Designing a nanobody against a folate pathway kinase

The target is 2-amino-4-hydroxy-6-hydroxymethyldihydropteridine pyrophosphokinase, a folate synthesis enzyme, from the Bacteroidota/Chlorobiota group. The site spans a helix, neighbouring strands and loops, and the end of the chain shown.

Target sequence: MRVFLGFGSNKGNRLSYLNRACKLIDECDEIEILKCSSVYETEPWGFSNQNMFLNAIAEAETSLEPGVLLKKLKSIEKALERSANVKWAEREIDIDLLFYGDQIIESEGLSIPHKQIENRNFVLIPLVELEPEFMHPVIKRTVHELLKISPDKLKVHKTEHKLY

Starting nanobody sequence: AVQLQASGGGFVQPGGSLRLSCAASGFEVFFRSMGWFRQAPGKEREFVSYIVRYEGETYYADSVKGRFTISRDNSKNTVYLQMNSLRAEDTATYYCAKGKKDTTGPPRLEVDYWGQGTQVTVSS

Structure prediction before any mutation:
């Protein structure tokens, strides 16, 4: 099954966390990374003390069911987070399941497609880089169309780095 | 769909140099061990070199050690083979190869996908 995985980090060596997450995911026998987007940076709002986010998306193929896949992704998050004291607004690594083929799933702890994709340029911009014609199964618009009509005003800057 | 496009072959005199390129699509070269193989007419396809996924450790057949160098440019999704001090016995069709995900280490790469190949001819 074709899937899209979102990555985010705003604490520590952000790029290293993205690269490590990507490697651990690909090391899973049931998951094959097919393509990776560029790494994008979202600037903090105003004069915030928060670090800027780095975001990227991987396109992958998996034999895992959606619930099992999500649990695997969350276990990888935990393996990368060495400090139990980092419970604040900042994250070493976030790994999200954005799409699972064209499936629509709403159940306990699992919402596919991931919520708010159409309102988040830090998701839409890398998706358009990877598969601009990919159809959102609920909204019935391509990710390229969703980016054109996106209400998001957040500035997203493409870096020179890849997810690995 | 996986594609491996090899190029850079040609005619060269003994002692000369060539650089082969293998442009990949449908996957990212970082995530797979990648290699070069060659086949002369009437002979079995033989291993030349490979570069291991992730950290990029390199391995070479004894016949090419010190003369050939494999490398990878992840930003261009391309693998290279620099061939120096070429000899008549290096004449062959050279094939780029994508390794299977769970490829074990040396002495060989277990191939998942073969490129079309590019001809290298070393002759005076």
């Amino acid at each position: 099954m074709r899937v899209f995985l979102g990555f985010g980090s705003n604490k520590g060596n952000r790029l290293s966390y993205l690269n490590r997450a990507c490697k651990l995911i690909d090391e899973c026998d049931e998951i094959e990374i097919l393509k990776c987007s560029s790494v994008y940076e979202t600037e903090p709002w105003g004069f915030s003390n928060q670090n800027m986010f780095l975001n990227a998306i991987a396109e992958a193929e998996t034999s895992l069911e959606p619930g099992v896949l999500l649990k695997k992704l969350k276990s990888i998050e935990k393996a990368l987070e060495r400090s139990a004291n980092v419970k604040w607004a900042e994250r070493e690594i976030d790994i999200d399941l954005l799409f699972y083929g064209d499936q629509i799933i709403e159940s306990e702890g699992l919402s596919i497609p991931h919520k708010q994709i159409e309102n988040r340029n830090f998701v839409l911009i890398p998706l358009v880089e990877l598969e601009p014609e990919f159809m959102h199964p609920v909204i019935k618009r391509t990710v390229h169309e969703l980016l054109k009509i996106s209400p998001d005003k957040l500035k997203v800057h493409k870096t020179e780095h890849k997810l690995y | 769909a996986v594609q491996l496009q090899a190029s850079g072959g040609g005619f060269v005199q003994p002692g000369g140099s060539l650089r082969l390129s293998c442009a990949a699509s449908g996957f990212e070269v970082f995530f797979r061990s990648m290699g070069w193989f060659r086949q002369a007419p009437g002979k079995e396809r033989e291993f030349v070199s490979y570069i291991v996924r992730y950290e990029g450790e390199t391995y070479y057949a004894d016949s090419v050690k010190g003369r050939f160098t494999i490398s990878r440019d992840n930003s261009k999704n391309t693998v290279y083979l620099q061939m120096n001090s070429l000899r008549a016995e290096d004449t062959a069709t050279y094939y780029c190869a994508k390794g299977k995900k769970d490829t074990t280490g040396p002495p060989r790469l277990e191939v998942d996908y073969w490129g079309q190949g590019t001809q290298v001819t070393v002759s005076s």

All structures and binding effects here are computed rather than measured, so they may be mistaken. Numbering runs sequentially along each chain, without an antibody scheme.

Initially, the binder's CDR1 loop sets F31 against target C22, D26, I33, C36 and Y164, while binder R32 pairs with target D26 and E32. CDR2 meets the helix, and K101 in CDR3 hydrogen-bonds to the target backbone. Each variant is made from and compared with the incumbent, the best design so far.

1. True or false: F30->E is predicted to cost the binder some binding. Result: True, and the incumbent stays. Binder F30 in CDR1 rests against target Y164, whereas the glutamate variant cannot be placed reliably. A charged side chain is probably a poor replacement for contact between aromatic rings.

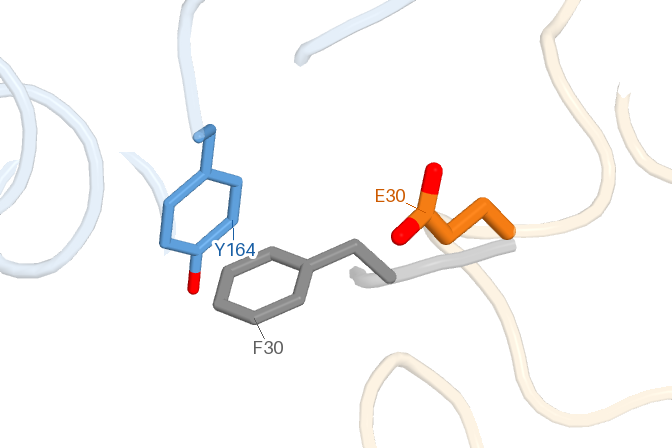
F30->E beside target Y164, with the old side chain gray, the new one orange and the target blue. Each close-up shows one of several predicted models, with close polar atoms joined by dashes; the text follows the consensus of the predictions, so the two can differ.

2. What would you expect F27->Y to do to binding strength, if anything? Result: Probably nothing; predicted binding is similar, and the substitution is not kept. Either ring at this CDR1 position only grazes target L34, and the added hydroxyl finds no partner.

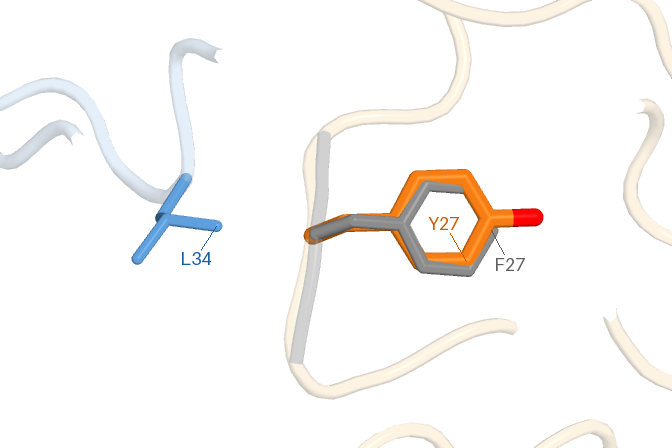
F27->Y beside target L34.

3. Does E28->Q reduce the binder's hold on the target? Result: No, the predicted hold becomes firmer, making this the incumbent. This CDR1 residue keeps its contact with target K35 and its hydrogen bond to the C36 backbone, while trading its Y164 contacts for a backbone-to-backbone bond with L34. Among other shifts, binder K98 gains a salt bridge to target E32. Removing the charge may let the loop settle better along the strand.

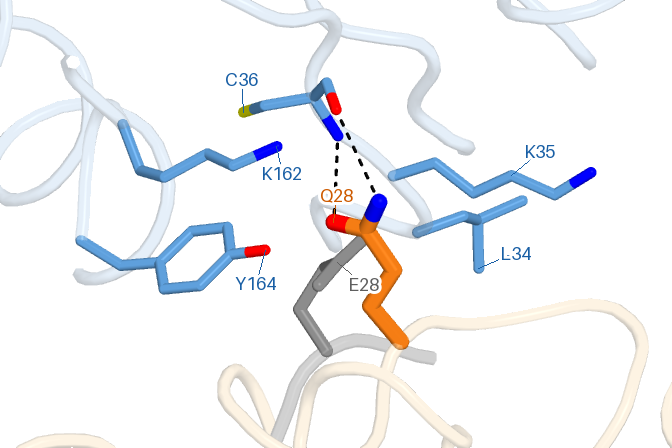
E28->Q with target L34, K35, C36 and Y164.

4. Does the binder bind better with Y54->F? Result: No, predicted binding is worse, and the incumbent stays. Binder Y54 in CDR2 lies against target K23 and hydrogen-bonds to D26. Phenylalanine only brushes D26, suggesting that the hydroxyl anchors the ring on the helix.

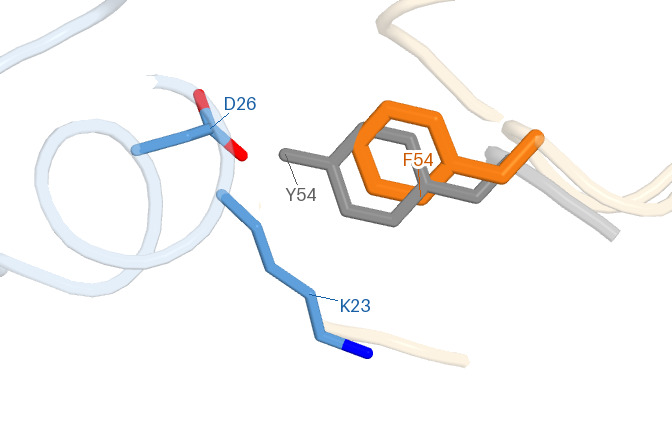
Y54->F with target K23 and D26.

5. A quick check on F31->Y: gain, loss, or wash? Result: A large predicted loss, so F31 stays. This CDR1 ring nestles among target C22, I33, K35, C36 and Y164, and tyrosine leaves no dependable binding arrangement. The largely nonpolar pocket probably cannot accommodate a hydroxyl.

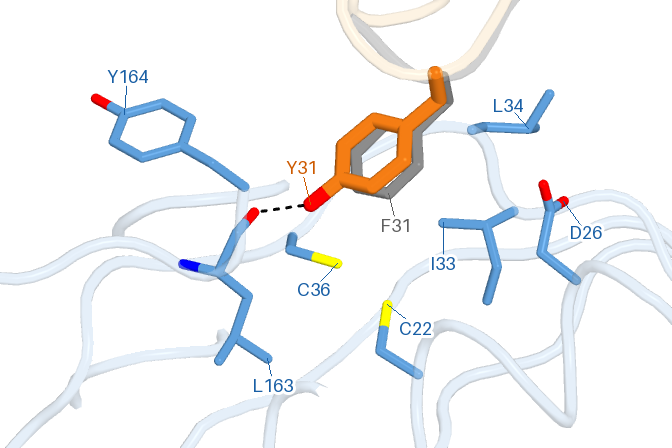
F31->Y with target C22, I33, C36 and Y164.

6. True or false: F27->Y + F30->L + R53->F + Y54->F would cost binding. Result: True, predicted binding falls sharply, and the variant is dropped. In the incumbent, F27 and F30 contact target L34 and Y164 respectively, while R53 and Y54 in CDR2 bond to target D26. The variant's placement is uncertain. Losing polar partners for that aspartate may contribute, but the substitutions cannot be separated.

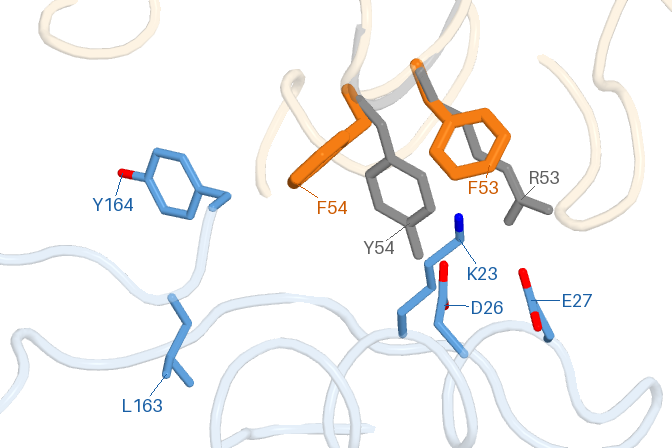
R53->F + Y54->F, overlaid on the incumbent's pose, with target K23, D26 and E27.

7. What would you expect from G26->S + F27->E + R32->E + D112->G? Result: Much weaker predicted binding, so the incumbent stays. No convincing complex emerges. Binder R32 forms salt bridges with target D26 and E32, so reversing its charge plausibly causes repulsion. Any relief from removing binder D112, itself near target E32, fails to rescue the combination.

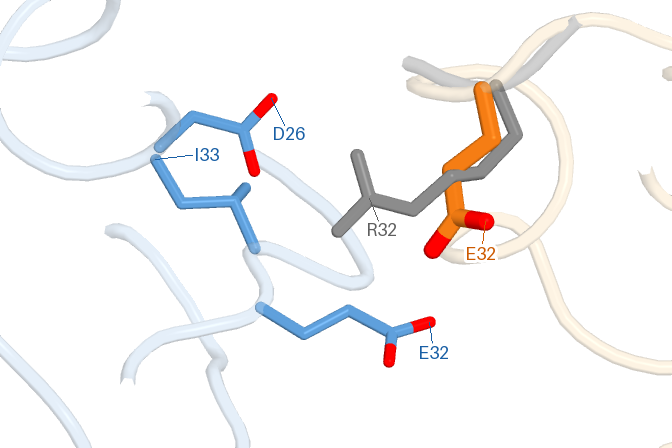
R32->E, overlaid on the incumbent's pose, with target D26, E32 and I33.

8. Does F31->V + R32->N + K98->Y + K101->M loosen the binder's hold? Result: Yes, the predicted hold is greatly reduced, and none is kept. The variant has no settled position on the target. It removes the pocket-filling ring, the positive partners of target D26 and E32, and the amine that bonds to the backbone of target D26, C28 and I31. Any of these could matter.

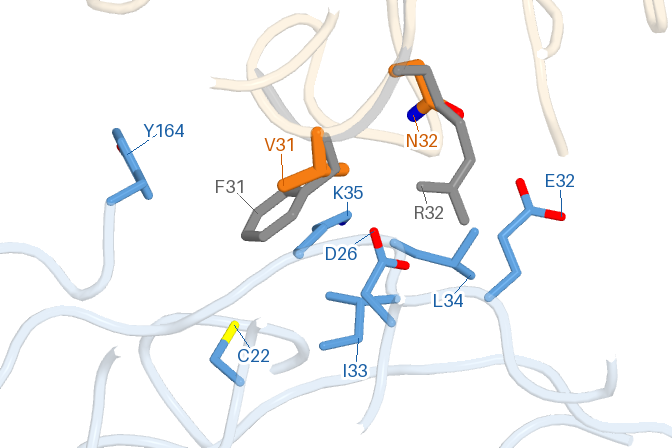
F31->V + R32->N, overlaid on the incumbent's pose, with target C22, D26, E32 and I33.

9. Is binding better with G26->L? Result: Yes, it is predicted to be far better, and this becomes the incumbent. Both residues at this CDR1 position only skim target L34 and K35, so the contacts do not explain the gain. Replacing flexible glycine may steady the loop.

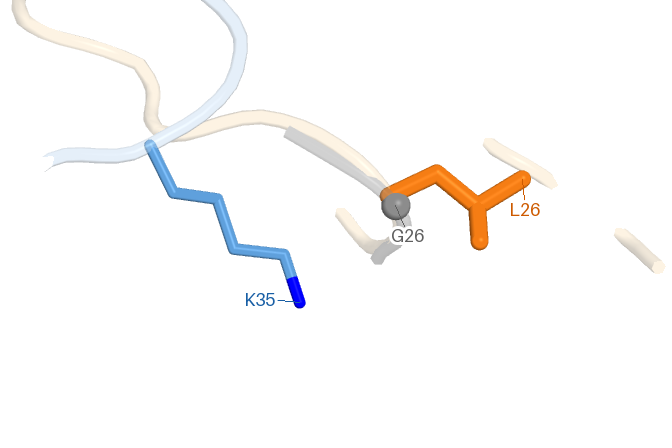
G26->L beside target K35.

10. K98->H: gain, loss, or wash? Result: A large predicted loss, so K98 stays. This CDR3 lysine pairs with target E32, while histidine, shorter and mostly neutral, makes no lasting contact. Binder R32 also loses its salt bridge to target D26, and binder Q28 and Y54 lose the packing they have in the incumbent against target Y164 and K23 respectively.

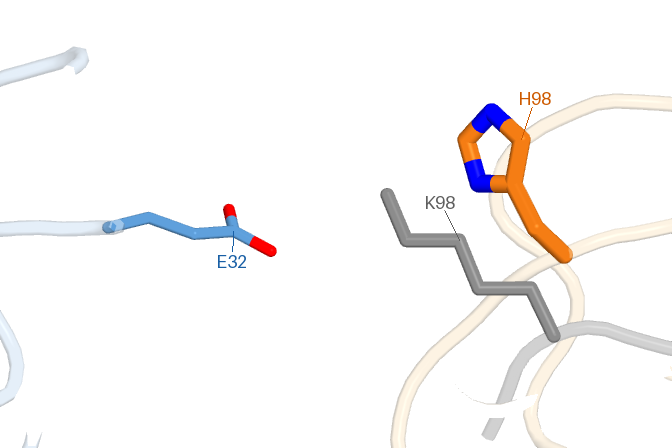
K98->H beside target E32.

11. True or false: F31->D would cost binding. Result: True, the predicted cost is large, and the incumbent stays. The ring's contacts around target I33 and C36 give way to an uncertain placement. Together with the tyrosine result, this suggests a pocket that disfavors polar groups.

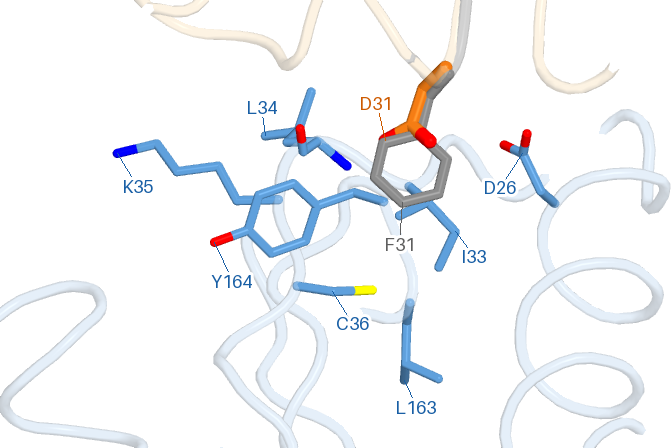
F31->D, overlaid on the incumbent's pose, with target D26, I33, C36 and Y164.

12. What would you expect F30->L to do to binding strength? Result: It is predicted to weaken binding greatly, so F30 stays. Leucine still touches target Y164, but binder Q28 and F31 no longer do, and binder R32 loses its salt bridge to target D26. The phenyl ring may help position its neighbours.

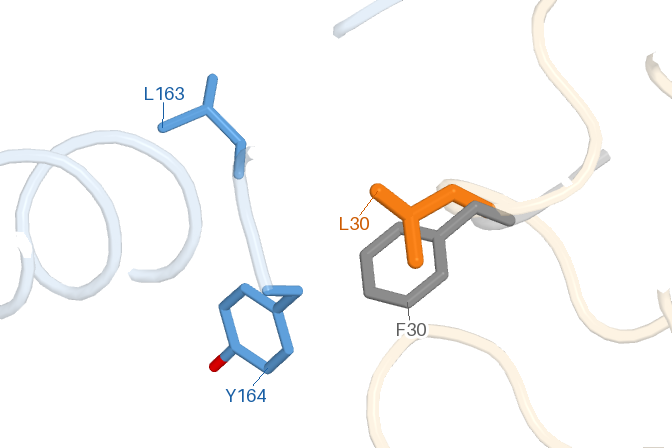
F30->L with target L163 and Y164.

13. Does L26->G + E55->D + E57->N + R108->T reduce the hold? Result: Yes, the modelled hold is much weaker, and the variant is dropped. The shorter binder D55 loses the salt bridge to target K23, while binder positions 57 and 108 make no stable contact before or after. Restoring glycine also undoes the substitution from variant 9, so the lost bridge cannot take sole blame.

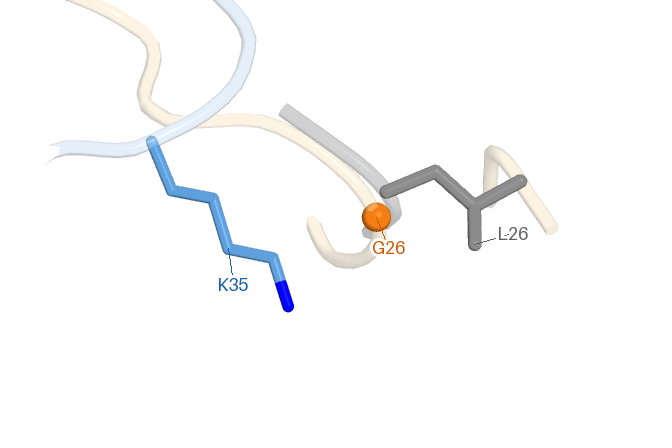
L26->G beside target K35.

14. Does the binder bind better with L26->Y + D102->S + P107->D + E110->P? Result: Yes, predicted binding improves, and all pass into the new incumbent. Where leucine only skims the surface, binder Y26 lies against target L34 and E61 and hydrogen-bonds to E61. The CDR3 positions make no persistent contact either way. Tyrosine is a plausible contributor, though it is not isolated here.

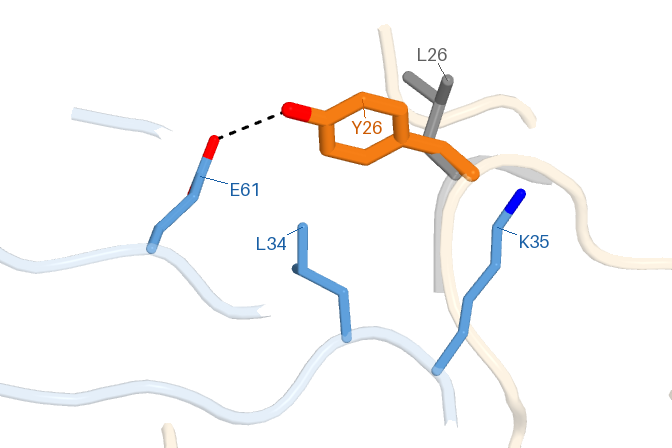
L26->Y with target L34, K35 and E61.

15. A quick check on F30->W: gain, loss, or wash? Result: A predicted loss, so F30 stays. Both rings contact target Y164, leaving the difference unexplained by contacts. Since glutamate and leucine also fare worse, phenylalanine's particular size and shape seem to matter.

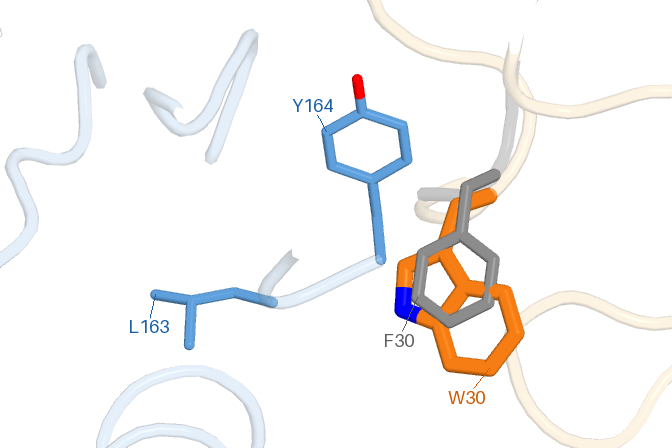
F30->W with target L163 and Y164.

16. True or false: Y26->G would cost binding. Result: True, computed binding falls, and Y26 stays. Glycine only grazes target L34 and K35 and loses the hydrogen bond to E61. This supports tyrosine over glycine, without directly testing it against leucine.

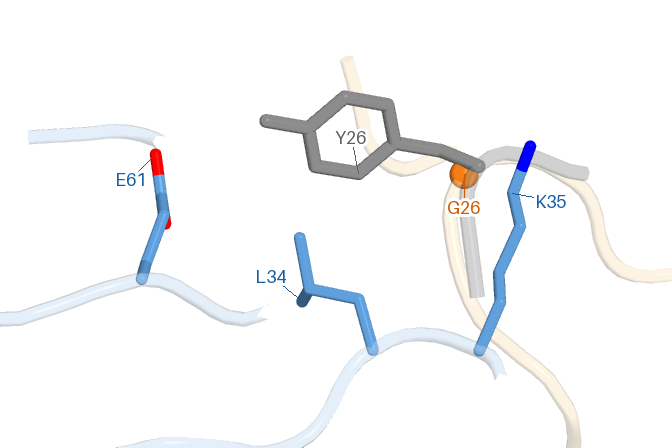
Y26->G with target L34, K35 and E61.

17. What, if anything, would you expect P110->E to do? Result: Probably nothing; modelled binding is about the same, and the incumbent stays. Neither residue at this CDR3 position engages the target steadily, suggesting that proline contributes little to variant 14.

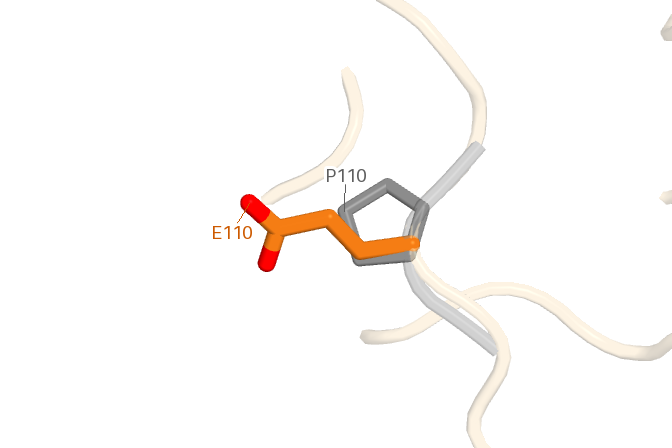
P110->E, with no target residue close enough to draw.

18. Does Q28->M reduce the binder's hold? Result: Yes, the predicted hold is reduced, so Q28 stays. Methionine contacts target L34, K35, C36 and Y164 but loses the hydrogen bonds to the strand's backbone. Binder Y26 and F27 also lose their packing against target L34, and Y26 its bond to target E61. Nonpolar contact apparently cannot replace the bonds that align this loop.

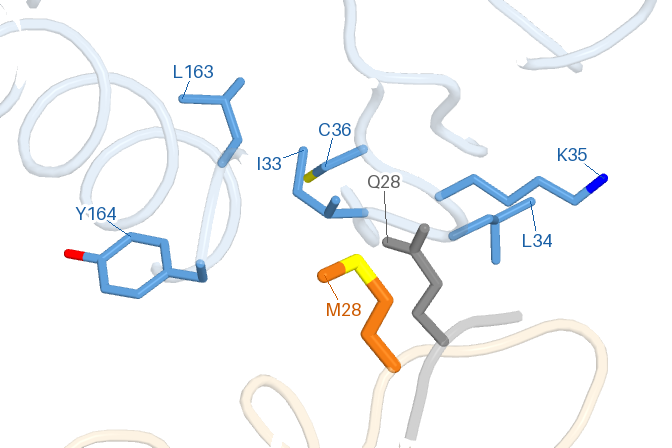
Q28->M with target L34, K35, C36 and Y164.

The best design overall is variant 14, carrying G26->Y + E28->Q + D102->S + P107->D + E110->P. It is predicted to bind far better than the starting nanobody.

Final sequence: AVQLQASGGGFVQPGGSLRLSCAASYFQVFFRSMGWFRQAPGKEREFVSYIVRYEGETYYADSVKGRFTISRDNSKNTVYLQMNSLRAEDTATYYCAKGKKSTTGPDRLPVDYWGQGTQVTVSS

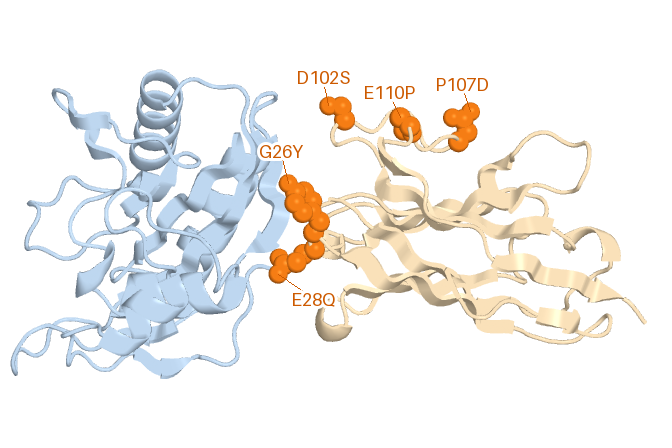
The final complex, with the target pale blue, the binder pale orange and side chains that differ from the start as orange spheres.

The predictions favor a binder whose CDR1 fits closely along the target strand: tyrosine at 26 reaching target L34 and E61, neutral, hydrogen-bonding glutamine at 28, and phenylalanines at 30 and 31 for target Y164 and the adjacent pocket. Around these, they favor positive side chains at binder 32, 53, 98 and 101 facing the target's acidic stretch from D26 to E32, with binder Y54 bonding to D26 and binder E55 pairing with target K23. Of these surrounding positions, only 54 and 98 are tested alone. The predictions disfavor glycine at binder 26, glutamate or methionine at 28, charge or a different bulk at 30, polar groups at 31, and removal of the Y54 hydroxyl or the K98 charge.